User: The target is the protein component of bacterial ribonuclease P: MLPTENRLAKVRDFTLVMTHGIWINGQNITIKVLDLVKNKSYFPKKENTEIFAKQLKIAFTVGLKVSKSAVVRNRIKRQMREVIRLLLKNKRIPSGYFILFVARPSVVGADYAAIQHEVENLLKRAKLLS
The starting binder is an 89-residue minibinder: DIMEEAEKIFKELKKAFKNKELFKKAIIDLIKMILEYAEDDEEIQEILDELIVLDMKYSNGDSEKEVIELLKLIEKFIKLVSKRYKKDQ

Predicted starting complex, target first:
Amino acid sequence: MLPTENRLAKVRDFTLVMTHGIWINGQNITIKVLDLVKNKSYFPKKENTEIFAKQLKIAFTVGLKVSKSAVVRNRIKRQMREVIRLLLKNKRIPSGYFILFVARPSVVGADYAAIQHEVENLLKRAKLLS
Amino acid sequence: DIMEEAEKIFKELKKAFKNKELFKKAIIDLIKMILEYAEDDEEIQEILDELIVLDMKYSNGDSEKEVIELLKLIEKFIKLVSKRYKKDQ
């Protein structure tokens, strides 16, 4: 599990990324990214804008077209989450973003190393990996 | 009330068939409702995942296929909510 502060789960936060985020496509994985600093005008009025803009929250999605097996879908979700957990532990991802990872159907059959490579490549392309 | 919000989204969807912005609004409204009222329901959470995938597909291009998929997801959601509502209030 990710640290609680890094979980994209609140309705408000999820709504922000779905409404104002930008899709960045990879081969087997796609992300939707909301740059919080660039989107301050959409922040909840109750929030301190400087503190809100320093957050880093991440969620993971695996649709039915990847696999009809919930076991397989949950395995892929856990593998993506573990890659991110380690990157967060090593402070490799900058704050100021809400990020939603979406597995594409082509991800089926990938092992952990392939998922790690794809996630890291996608984050590098998005300039979200240090 | 989840039933009132579902009916509102259905009306929005009828209008969204020809309007890209209304289509996206309907997806987002349904996602909000699922996250707010049905967080612990695994079958309804699968609909959430499919709505996210649908937003991705629709953002990459226009297609009648994506509108049809949205209608099917809304129908499935309504059936699941109705089934759970009938069990007991």
How does it sit?

Advisor: Its second and third helices form most of the interface. Helix 2 lies against the target's V11, F14, M18 and T19. Helix 3 crosses target strand residues including W23, T61 and V102, and reaches L64 and R73. All structures and outcomes here are inferred by computer prediction rather than measured.

User: The first round combines K32L and D55M. Binder K32 touches target V11, while D55 contacts M18, hydrogen-bonds to W23 and forms a salt bridge with the target's own K32. Does this weaken the interaction?

Advisor: Yes, the predicted interaction weakens greatly, and no reliable binding arrangement emerges. Methionine cannot reproduce aspartate's polar bonds, which may matter, but either change could be responsible.

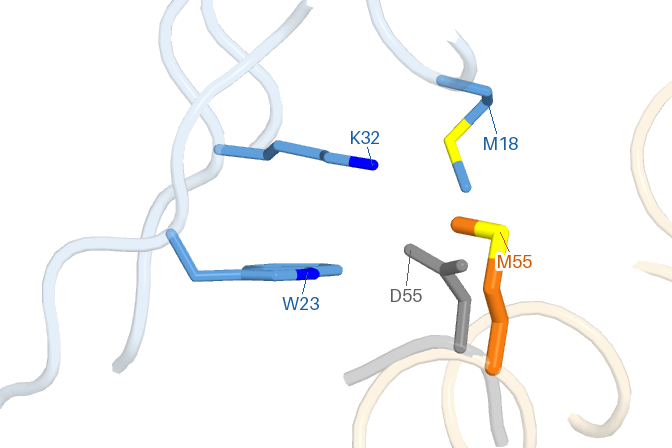
D55M, overlaid on the earlier design's pose near target M18, W23 and K32, with the old side chain gray, the new orange and target residues blue. Each close-up shows one of several predicted models, with close polar atoms joined by dashes; the text counts only contacts that most of the models share.

User: Next are D55S and M56P, where M56 rests against target W23, T30 and V102. Can this variant out-bind the current lead?

Advisor: No, it is predicted to fall far short, with its placement uncertain. Serine removes the charge and proline probably disrupts helix 3.

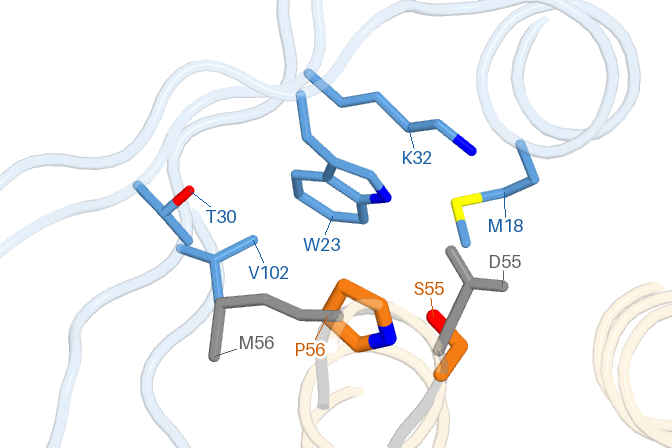
D55S and M56P with target M18, W23, T30, K32 and V102.

User: I28R replaces an isoleucine touching target M18 and T19. Does it hold on more tightly?

Advisor: Seemingly not; its modelled grip loosens. Arginine keeps only T19, and binder I52 also loses M18. That methionine appears to prefer nonpolar neighbours.

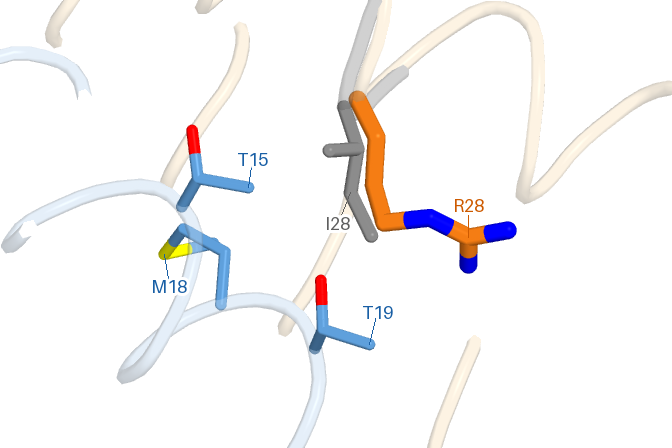
I28R with target T15, M18 and T19.

User: I52W comes with D55H, at the aspartate bonded to target W23 and K32. I52 nestles among target F14, M18, T61 and L100. Improvement or regression?

Advisor: A large predicted regression, with no dependable pose. Tryptophan may overfill the site, and histidine lacks the negative charge; their effects cannot be separated.

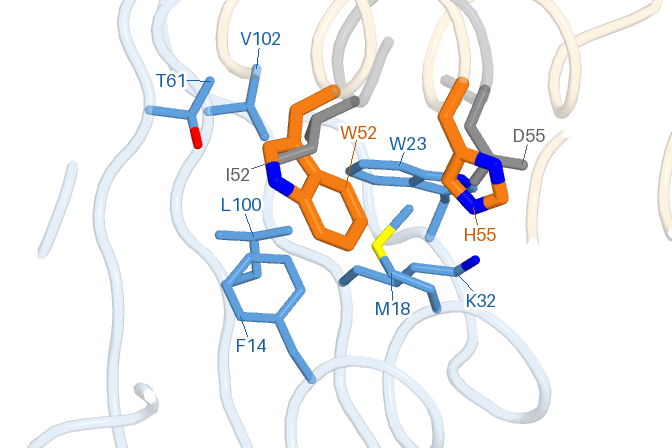
I52W and D55H, overlaid on the earlier pose near target F14, M18, W23, K32 and L100.

User: Does M56V, at the methionine contacting target W23, T30 and V102, weaken the interaction?

Advisor: Yes, sharply in the prediction. Valine touches the same residues, so contacts alone don't explain it. Being shorter and branched near the backbone, it may fill the space less well and suit the helix less.

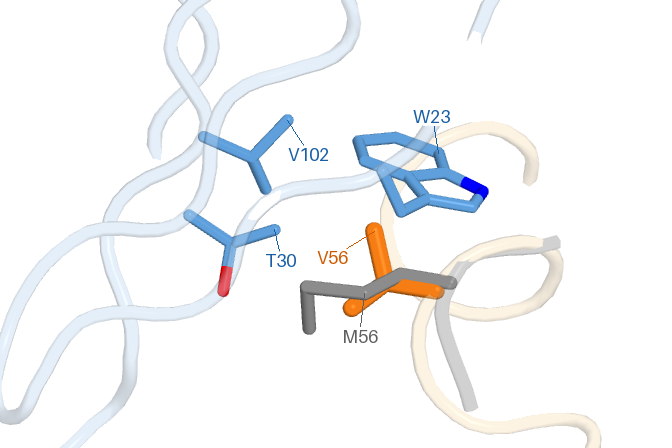
M56V with target W23, T30 and V102.

User: Now E50Y and E69R. E50 touches target L64 and hydrogen-bonds to its backbone; E69, in helix 4, pairs with target K65. Can this out-bind the current lead?

Advisor: No, it is computed to fall well short, and its docking is unresolved. Tyrosine may forfeit the backbone bond, while arginine could repel K65.

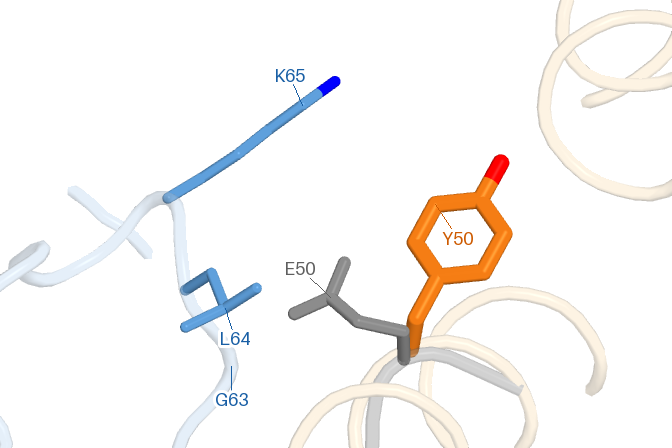
E50Y, overlaid on the earlier pose near target G63, L64 and K65.

User: D49 sits against target T61, and S59 grazes target W23. With D49M and S59K, does the binder hold tighter?

Advisor: Seemingly not; its predicted grip loosens drastically, leaving no trustworthy pose. Both changes make the binder more positive, which may suit this basic target poorly.

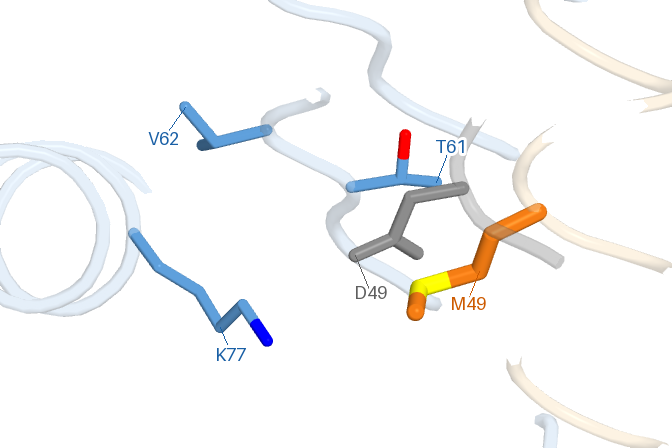
D49M with target T61, V62 and K77.

User: I31R replaces a contact with target M18, and E50S the glutamate bonded to target L64. Improvement or regression?

Advisor: A large regression in predicted binding. R31 reaches F14 and M18, but S50 only brushes L64, and D55 loses W23. A charge in the nonpolar patch and the missing backbone bond could both contribute.

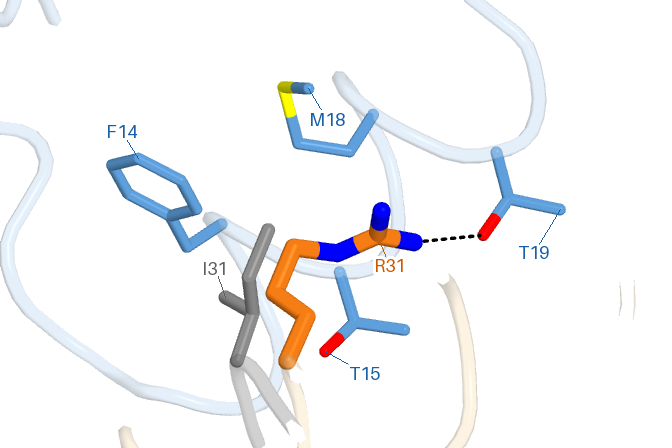
I31R with target F14, T15, M18 and T19.

User: Next come K32R and N60Q. Binder K32 touches target V11, and N60 just reaches target N25. Do they weaken the interaction?

Advisor: No, the predicted interaction tightens, and this becomes the current lead. R32 keeps V11, Q60 hydrogen-bonds to N25, and binder K24 and S59 settle against target T19 and W23, respectively. Glutamine's extra reach may help, though neither change is tested alone.

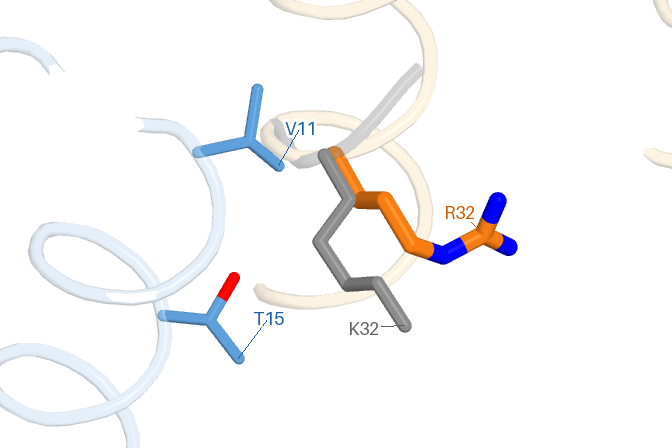
K32R with target V11 and T15.

User: L35I alters the leucine against target V11 and F14, and I52F the isoleucine among F14, M18, T61 and L100. Can the pair out-bind the current lead?

Advisor: No, it falls short in the prediction. Both positions keep their partners, but the binder loses touch with target T19, and S59 leaves W23. The altered shapes may shift how the helices sit.

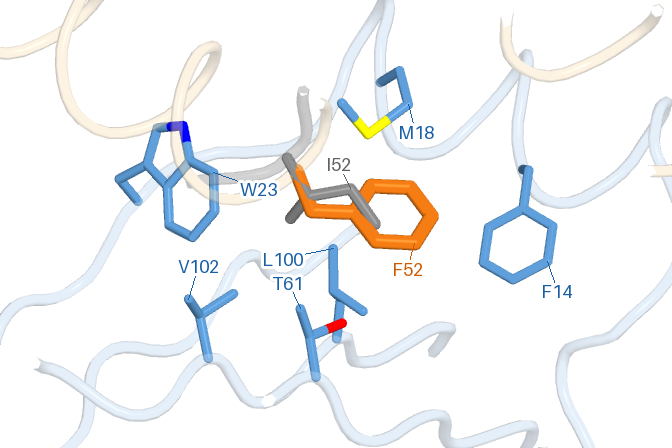
I52F with target F14, M18, W23, T61, L100 and V102.

User: V53 only skims target T61, G63 and V102. Does V53A hold on more tightly?

Advisor: Seemingly not; the computed grip loosens. Alanine makes no lasting contact, and binder D49 loses T61. Valine may be a useful spacer despite its light touch.

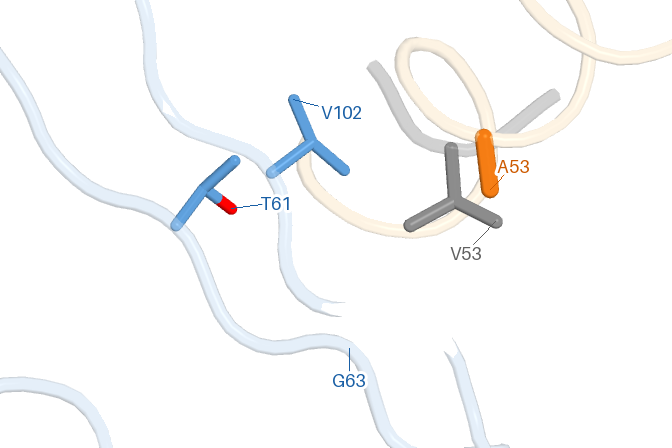
V53A with target T61, G63 and V102.

User: E36 lies against target V11. Is E36Y an improvement or a regression?

Advisor: Neither; it is predicted to perform on par and is not kept. Tyrosine also touches V11, and its ring finds no new partner.

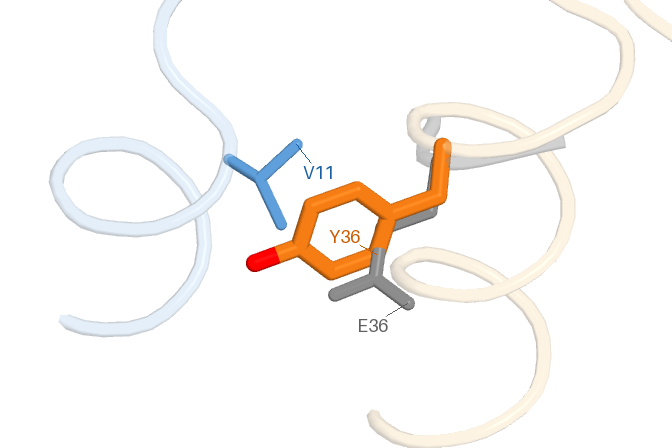
E36Y with target V11.

User: Does L35F, at the leucine contacting target V11 and F14, weaken the interaction?

Advisor: No, the modelled interaction tightens, making this the current lead. Phenylalanine keeps both partners and extends to the target's loop residues A9 and K10. Binder I31 gains F14, although K24 and I28 lose T19. The broader ring probably covers this patch more fully.

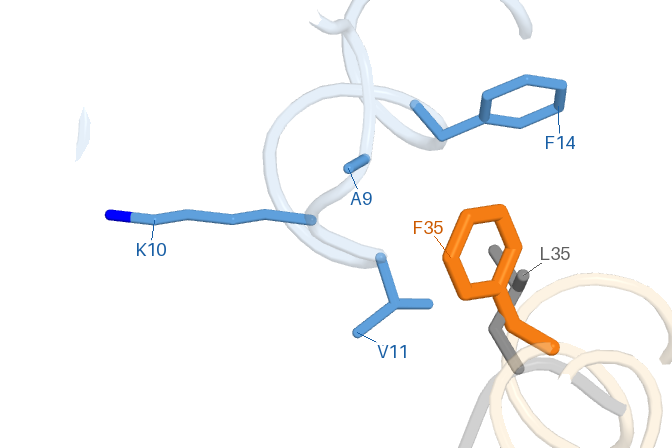
L35F with target A9, K10, V11 and F14.

User: V53 now brushes target G63 and V102. Can V53L out-bind the current lead?

Advisor: No, it is predicted to fall short. Leucine touches them just as lightly, while M56 loses target V102, D55 loosens against W23, and E50 against L64. The extra bulk may nudge helix 3 out of place.

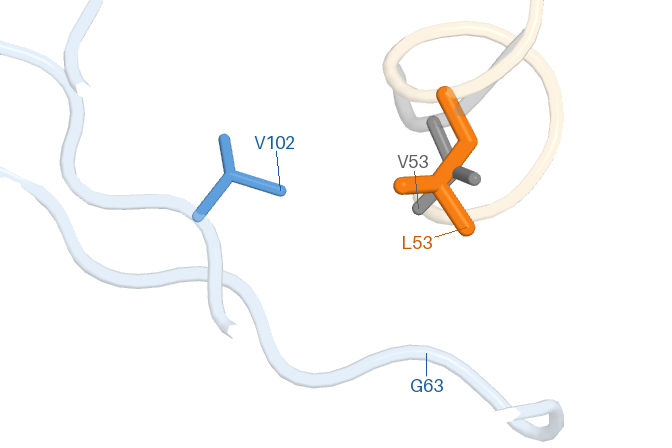
V53L with target G63 and V102.

User: D55N changes the aspartate that meets target M18, W23 and K32. Does it hold tighter?

Advisor: Seemingly not; the predicted grip loosens. Asparagine keeps M18 but loses W23, which hydrogen-bonds to binder S59 instead. The salt bridge with target K32 becomes a hydrogen bond. Since the two side chains are similar in size, the charge probably matters.

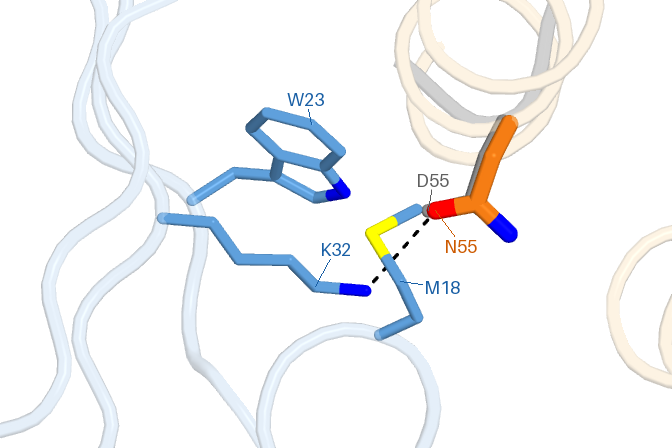
D55N with target M18, W23 and K32.

User: E50S joins V53L, replacing the glutamate bonded to target L64 and the valine near G63 and V102. Improvement or regression?

Advisor: A predicted regression. L53 reaches target K65, but S50 loses steady contact and M56 again leaves V102. Serine is probably too short for the backbone bond, though V53L alone already costs ground.

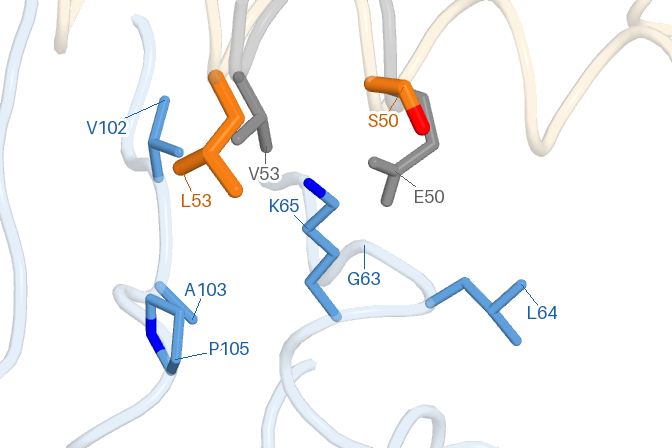
E50S and V53L with target G63, L64, K65 and V102.

User: Now V53L, beside target G63 and V102, comes with K72A, at a helix 4 lysine with no stable target contact. Does this weaken the interaction?

Advisor: Yes, it weakens the computed interaction. A72 stays clear of the target, and L53 settles on V102 while M56 loses it. Leucine seems to displace its neighbour.

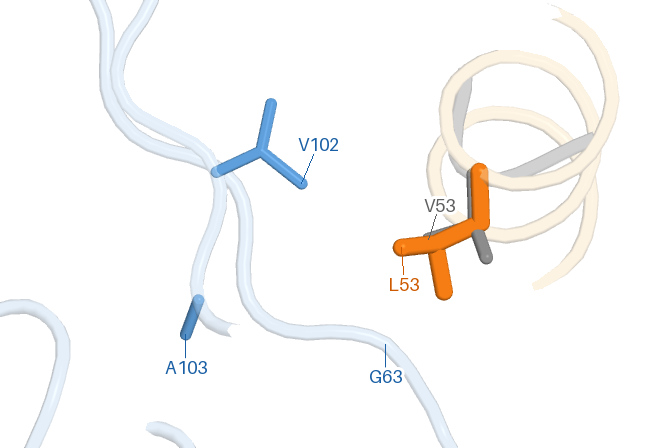
V53L with target G63, V102 and A103.

User: E46 touches target L64 and pairs with R73; M56 contacts W23, T30 and V102. Can E46D with M56P out-bind the current lead?

Advisor: No, it falls far short in the prediction. D46 preserves both interactions, whereas P56 loses its hold on the target. Proline is the likelier cause, since it removes the long side chain and strains the helix.

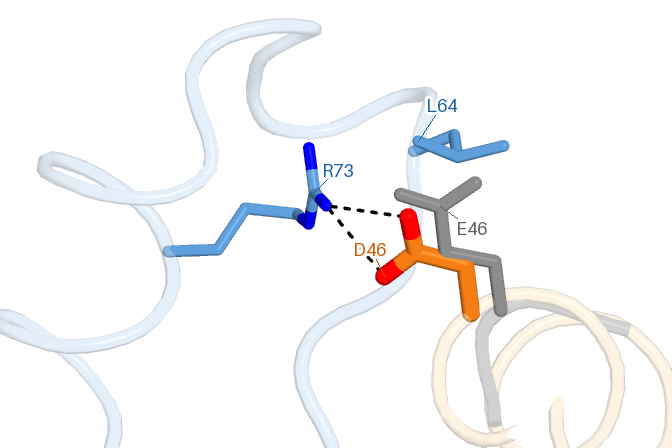
E46D with target L64 and R73.

User: Which design is best overall?

Advisor: The one carrying K32R, L35F and N60Q: DIMEEAEKIFKELKKAFKNKELFKKAIIDLIRMIFEYAEDDEEIQEILDELIVLDMKYSQGDSEKEVIELLKLIEKFIKLVSKRYKKDQ
It is predicted to bind far better than the start, with a confidently modelled interface. In that model, R32 rests against target T15, and Q60's hydrogen bond to N25 is not evident.

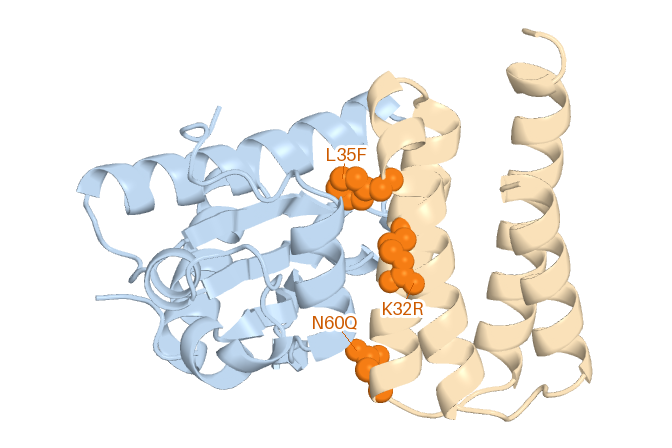
The final complex, with the target pale blue, the binder pale orange and side chains that differ from the start as orange spheres.

User: What does this target want from a binder?

Advisor: The predictions favor nonpolar coverage of the target's F14 and M18, supplied by binder I28, I31 and I52, with phenylalanine at 35 extending toward A9 and K10. They favor a long, flexible methionine at 56 against target W23 and V102, and valine at 53 over either alanine or leucine.

Around this core, they favor aspartate at 55 for the target's W23 and K32, with the clearest evidence for its charge coming from D55N. The best design also keeps E50 bonded to the target's L64 backbone and E46 paired with R73, though neither is tested alone. R32 and Q60 help as a pair, and position 36 tolerates tyrosine.

The predictions argue against arginine beside target M18, proline in helix 3, and shortening M56. Combinations that enlarge I52 or strip acidic groups from helix 3 also fare poorly.